Nanobody variants against a Stage 0 sporulation protein A homolog

The target was the Stage 0 sporulation protein A homolog from Bacillota, possibly a single domain of it.

Target sequence: MAGEQLDVLIVDDQAGVRFLLEIVVKEAGHRVHTAQNGLEAIEFAQSKRPDLIFMDVRMPLIGGLEALGEIKATNSMVQIIIMTAYGSEKTVSEAMKKGAYCCIAKPFDVNEIKELLDKFVYWRSHLAETAAGGY

Starting nanobody, numbered sequentially along the chain: EVQLLESGGGLVQPGGSLRLSCAASGFTFSNLFMSWVRQAPGKGPEWVSGIDNNGSETYYAASVKGRFTISRDNSKNTLYLQMNSLRAEDTAVYYCARNFPLLNDFWRDPRGQGTLVTVSS

Predicted structure:
């Protein structure tokens, strides 16, 4: 039971994208949280420690690539998926260098989102069984 | 460019010890969860151990718990695996990996060549 439900943060400045992803994540049985920009994402990740973040690249204030770096520096256990309409090789390379798990295209494929969620549930359940220590 | 270079493998008798190293470059090593993954002949990749970015939390597969110790030195961009009480079933090619590699995604991220550990009498 524990580890079968993720805390998922969706970070996008477009309300329609946040709403659609929120529905997809909730229908998959997970807790969903939202943020509208990179600063809100950093603050949320520091206080609430989500399991998984879906994060857009281009947002006002702090963009997704900068937020990615900041969040991974403070919580390396959080897995971050970068969403981009402009999946240029340079954007993907920078995301991966900063520690993103992967990048996905916008508009997203609902089935791809569901498959990612299932993989992370499986991994979280496996990790809970294998935890040996830490603080 | 992301590079991972594993070393320290070799031939060892059952009950012996080895220390593996992974030299990392081309990414912000100190920000990332890191893992060791092994692949025995004829088998798929098996996650072995993981460690958070500052080394405060460590994780082990049940098959190695109590025998292996993962560590890191962020000043040297290096990941380590101390393997004690080695058994024949530990024979595999060992790879370091960024993050927690999921099932079939292991080969999507850049990989080093691995380092072969052979445990045989």

All structures, and every verdict on whether a change helped, hurt or preserved binding, were computed rather than measured.

1. Predicted binding with Y59V/D105E worsened, so the starting design remained the incumbent. Tyr59 in the binder's CDR2 had rested against target Met77, Leu127 and Ala131, while Asp105 in CDR3 had made a hydrogen bond to target Tyr101 and a salt bridge to target Lys119. The variant could not be placed reliably, leaving its contacts unknown. Valine has less reach than tyrosine and glutamate holds its charge farther out than aspartate, so either change could have spoiled the fit.

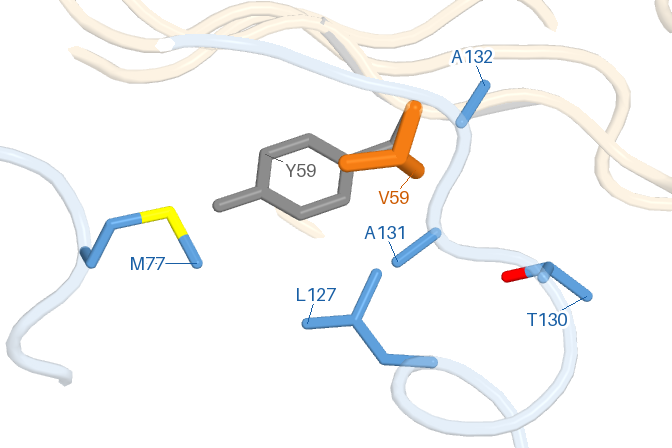
Y59V laid onto the earlier design's pose, with the old side chain gray, the new one orange, and target residues including Met77, Leu127 and Ala131 blue. The close-ups each come from a single predicted structure, whose polar contacts are dashed; the description keeps to bonds found in a majority of the models.

2. Computed affinity following N99L turned out lower, and the change was dropped. Asn99 in CDR3 had been hydrogen-bonded to target Lys72, and the leucine variant gave no dependable binding geometry. Leucine is similar in size, but its side chain cannot accept a hydrogen bond, which suggests that polarity mattered beside this lysine.

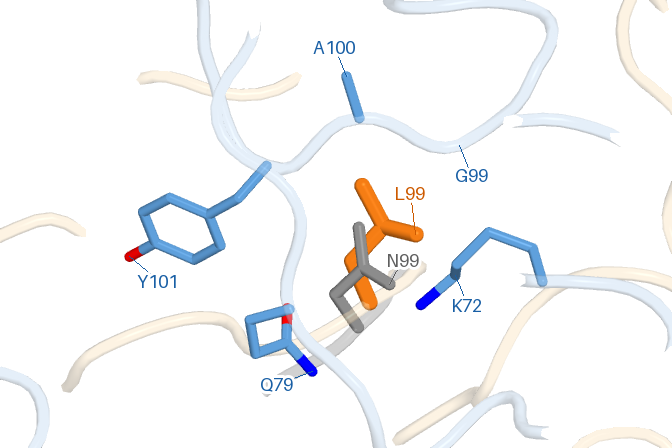
N99L laid onto the earlier design's pose, near target Lys72, Gln79 and Tyr101.

3. Against the incumbent, the L102F variant won on predicted affinity and took its place. Leu102 in CDR3 had lain against target Tyr101, Lys119, Phe120 and Trp123. Phenylalanine kept those neighbours, though the backbone hydrogen bond to Tyr101 disappeared. Elsewhere, binder Asn99 and Phe100 picked up target Gln79, and framework Trp47 traded target Thr130 for Leu127. A larger side chain may have suited this aromatic patch, or the gain may have come from the surrounding adjustments.

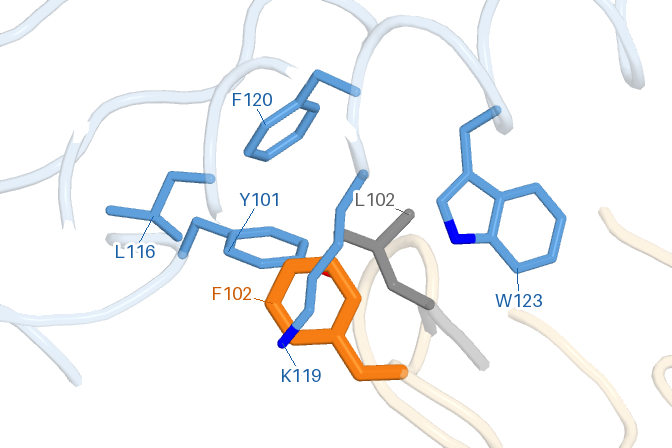
L102F among target Tyr101, Lys119, Phe120 and Trp123.

4. Given D109F, binding was expected to be essentially unaltered, and the incumbent stayed. Asp109 in CDR3 had only grazed target Met96, whereas the phenylalanine leaned on target Tyr101. The new aromatic contact brought no clear benefit, perhaps because this position lay at the rim of the interface.

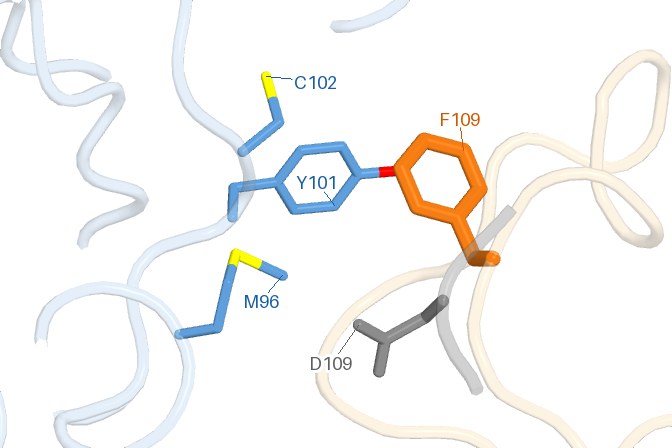
D109F with target Met96, Tyr101 and Cys102.

5. The N31T/Y59L variant's modelled affinity for the target decreased, and neither change was kept. Asn31 in CDR1 had sat against target Lys72 and Ala73, and binder Tyr59 against the hydrophobic surface around target Leu127. No trustworthy arrangement emerged for the variant. Threonine branches close to the backbone and leucine lacks tyrosine's long, flat ring, so either could have fitted poorly, but this round could not separate them.

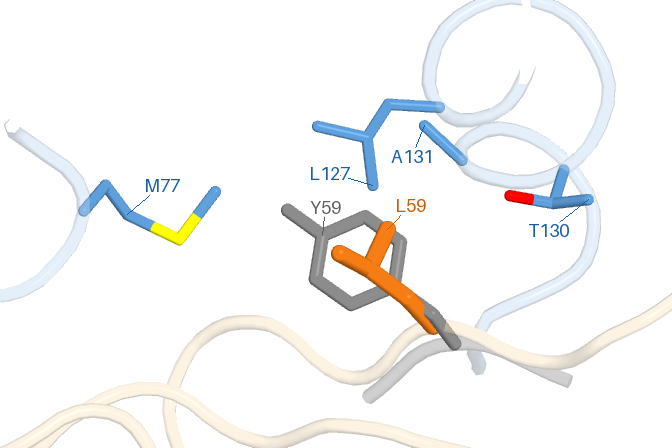
The Y59L change beside target Met77, Leu127, Thr130 and Ala131.

6. Binding with F27V/T28I was predicted to improve, and both CDR1 changes joined L102F in the incumbent. Binder Val27 still touched target Lys97, as the phenylalanine had. Binder Ile28 preserved threonine's backbone-to-backbone hydrogen bond with Lys97 and added packing against target Lys97 and Lys98. Binder Asn31 also gained a hydrogen bond to the backbone of that Lys98. Lysine has a long hydrocarbon stem beneath its charge, a plausible surface for isoleucine to cover, although the credit belongs to the pair because neither change was tested alone.

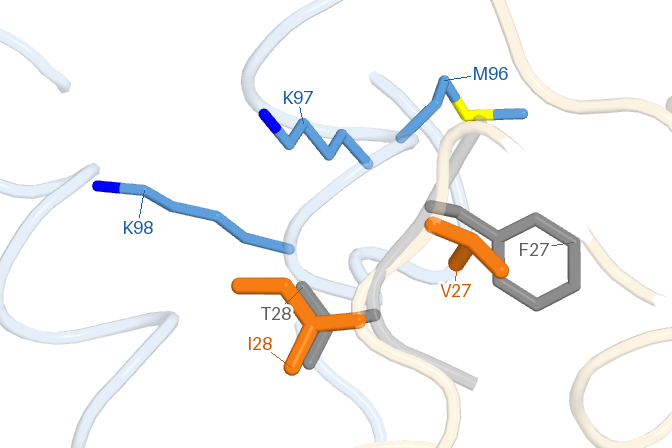
F27V/T28I alongside target Met96, Lys97 and Lys98.

7. Predicted affinity following Y59V alone came out far lower, so the tyrosine stayed. In the incumbent, binder Tyr59 had contacted target Met77 and Leu127; with valine, the complex could not be modelled with confidence. This round isolated a change that had been paired in round 1, though on a newer background. Every variant with a smaller aliphatic residue here lost ground, consistent with the ring being needed to reach across this hydrophobic surface.

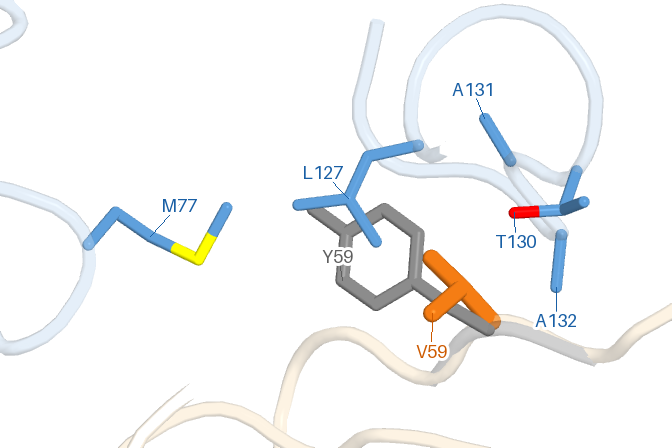
Y59V laid onto the earlier design's pose, facing target Met77, Leu127 and Ala131.

8. Against the incumbent, the V27D variant lost heavily on computed affinity and was discarded. Val27 in CDR1 had rested on target Lys97, and the aspartate variant had no reliable placement. An acid beside a lysine can look attractive, but both phenylalanine and valine had offered nonpolar contact here. The likely lesson is that the position favored hydrocarbon, and that a short carboxylate could not repay the cost of shedding water.

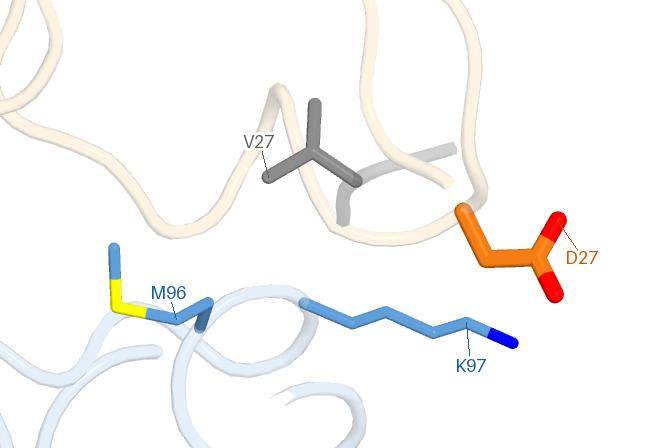
V27D laid onto the earlier design's pose, next to target Met96 and Lys97.

9. Given F102R, the model expected improved binding, and arginine was carried forward. Phe102 in CDR3 had touched target Tyr101, Lys119, Phe120 and Trp123, of which arginine retained only Tyr101. The salt bridge from binder Asp105 to target Lys119 went too. In exchange, binder Phe33 reached target Leu127, binder Phe100 reached target Phe120, and binder Asn99 regained its hydrogen bond to target Lys72. Arginine's own contacts did not explain the result; its flexible chain may have let neighbouring residues settle better.

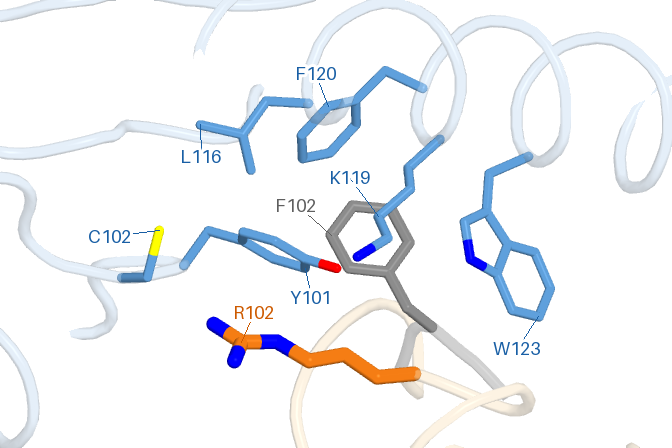
F102R with target Tyr101, Lys119, Phe120 and Trp123.

10. The N104D variant's predicted affinity decreased sharply, leaving the incumbent in place. Asn104 in CDR3 had only brushed target Lys119, and no convincing complex was found for the aspartate. So faint a contact did not account for so large a loss. One possibility is that another negative charge next to binder Asp105 disturbed the loop.

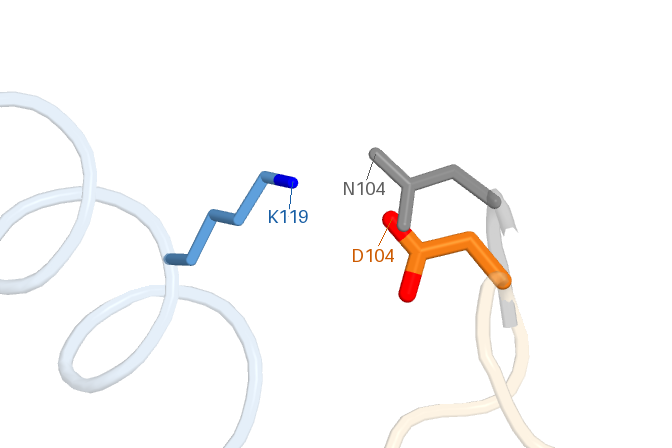
N104D near target Lys119.

11. Modelled binding with F100P worsened greatly, and the change was rejected. Phe100 in CDR3 had nestled among target Met77, Gln79, Phe120, Trp123 and Leu127. Proline kept Gln79 and Trp123 and added target Tyr101, but let go of the rest. Other losses included the hydrogen bond from binder Pro101's backbone to target Trp123, and gains such as the restored salt bridge from binder Asp105 to target Lys119 did not compensate. Proline probably left the hydrophobic pocket underfilled while also constraining the backbone.

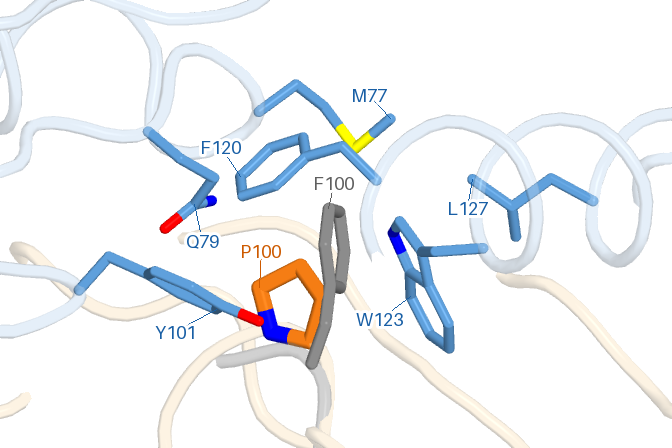
F100P among target Met77, Gln79, Tyr101, Phe120, Trp123 and Leu127.

12. Computed affinity following R98W turned out much lower, so arginine was retained. Arg98, at the base of CDR3, had donated a hydrogen bond to the backbone of target Ala100. Tryptophan lay against target Met96 instead. A long, flexible donor is well suited to reaching a backbone carbonyl, and contact from a rigid, bulky ring was apparently a poor substitute.

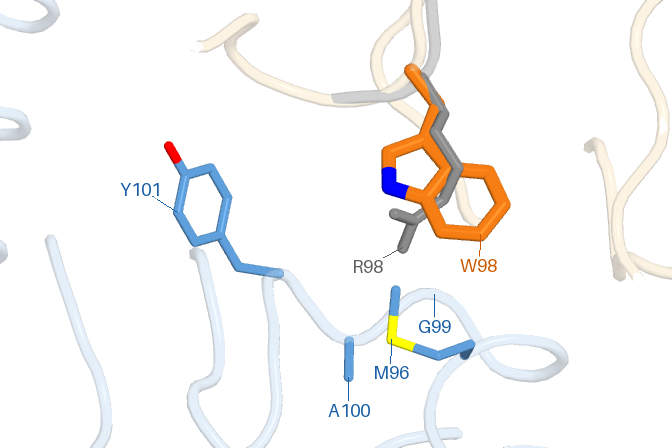
R98W beside target Met96, Gly99, Ala100 and Tyr101.

13. Against the incumbent, the F100L variant lost by a wide margin on predicted affinity and was set aside. Binder Phe100 had occupied the pocket lined by target Met77, Gln79, Phe120, Trp123 and Leu127, whereas the leucine variant's position on the target was uncertain. Leucine is hydrophobic and free of proline's backbone restrictions. Read with round 11, this suggests that the pocket needed the size and flat face of the aromatic ring.

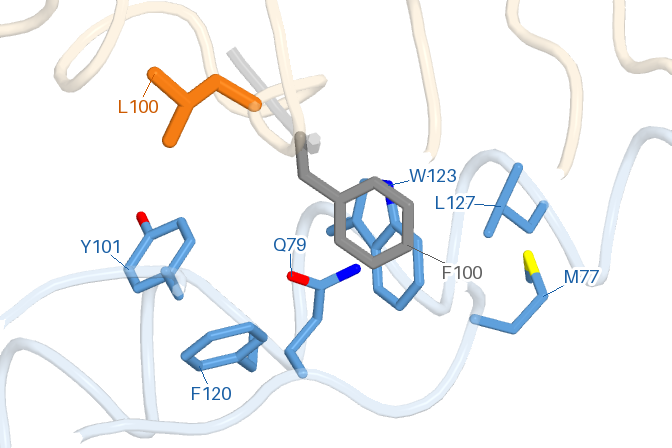
F100L with target Met77, Gln79, Phe120, Trp123 and Leu127.

14. Given L32Q/F33T, expected binding was greatly diminished, and the incumbent stood. In CDR1, Leu32 had covered target Gly99, and Phe33 had lain across target Ser76, Met77 and Leu127. Glutamine only skimmed the surface, while threonine hydrogen-bonded to the backbone and side chain of Ser76. Binder Asn99 lost target Lys72 and Gln79, although binder Asp105 gained polar links to target Tyr101 and Lys119. The new hydrogen bonds apparently could not replace the hydrophobic packing, but neither change can be singled out.

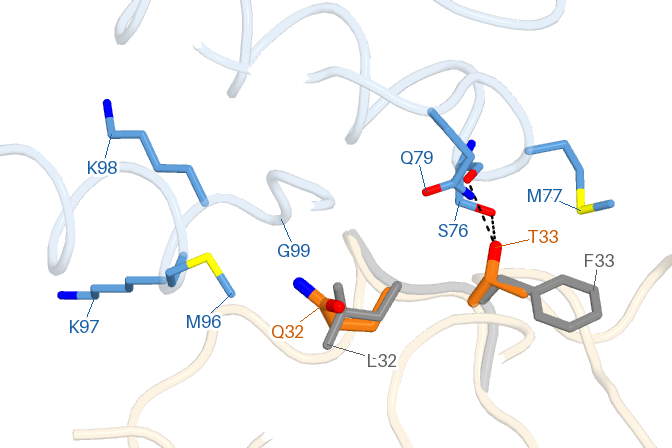
L32Q/F33T with target residues including Ser76, Met77 and Gly99.

15. The R102I variant's computed affinity decreased, so Arg102 stayed in CDR3. Arginine had contacted target Tyr101, whereas isoleucine moved onto target Lys119, Tyr122 and Trp123. Framework Trp47 lost target Trp123, binder Phe33 lost target Leu127, and binder Asn99 lost its hydrogen bond to target Lys72. The Phe33 and Asn99 contacts had arrived with arginine in round 9, supporting the idea that this position acted partly through other residues.

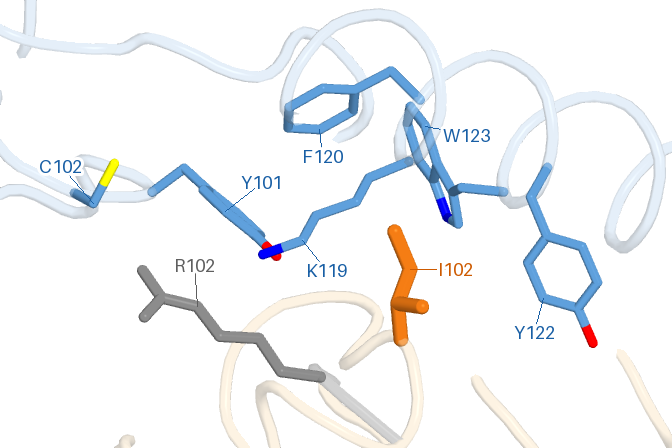
R102I near target Tyr101, Lys119, Tyr122 and Trp123.

16. Binding with D52Q worsened markedly in the prediction, and aspartate was kept. Asp52 in CDR2 had made only glancing contact with target Ser76, and the variant could not be positioned with any certainty. The contacts left this loss unexplained, though the short acidic side chain may have helped hold CDR2 in shape.

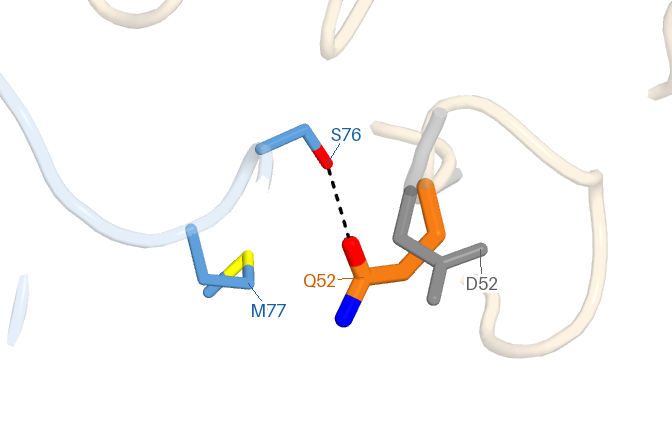
D52Q beside target Ser76 and Met77.

17. Predicted affinity following G26E was about unchanged, and the change was not adopted. Glycine and glutamate at this CDR1 position both lay at the fringe of target Lys97, with no salt bridge formed. Binder Trp47 lost target Leu127 and binder Phe100 lost target Met77, at no evident cost. The added charge probably stayed in solvent.

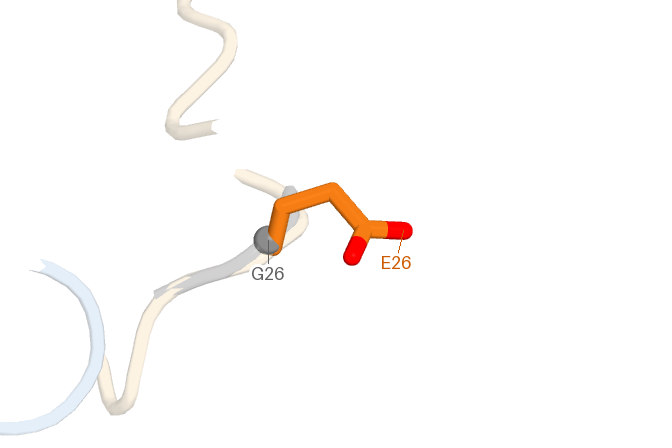
G26E, with no target residue close enough to be drawn.

The best design overall was the incumbent from round 9, which carried F27V/T28I/L102R relative to the start. Its predicted binding was far better than the starting design's, and its interface was modelled with confidence.

Final sequence: EVQLLESGGGLVQPGGSLRLSCAASGVIFSNLFMSWVRQAPGKGPEWVSGIDNNGSETYYAASVKGRFTISRDNSKNTLYLQMNSLRAEDTAVYYCARNFPRLNDFWRDPRGQGTLVTVSS

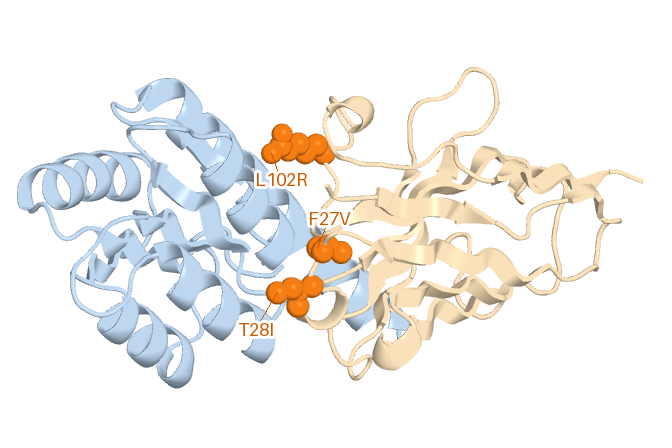
The whole final complex, with the target pale blue, the binder pale orange, and the side chains that differ from the start as orange spheres.

For a binder to this target, the predictions favor aromatic side chains over the hydrophobic surface formed by target Met77, Phe120, Trp123 and Leu127. Binder Phe100 and Tyr59 had the clearest support, with Phe33, Trp47, Pro101 and Leu103 sharing that surface in the model. Along target Lys97 to Gly99, they favor nonpolar CDR1 residues, namely Val27 and Ile28 as a pair, together with Leu32.

They also favor well-placed polar groups: binder Arg98 reaching the backbone of target Ala100, and binder Asn99 meeting target Lys72. At binder position 102, arginine was preferred to phenylalanine and isoleucine despite touching less of the target. Binder Asp52 and Asn104 are best left alone even though their contacts were faint, while positions 26 and 109 each tolerated the change tried without benefit. The things to avoid, on these predictions, are shrinking the aromatics at binder positions 59 and 100, making 32 and 33 polar together, replacing the hydrogen-bonding residues at 98 and 99 with hydrophobic ones, and putting aspartate at 27 or 104 merely because a target lysine is nearby.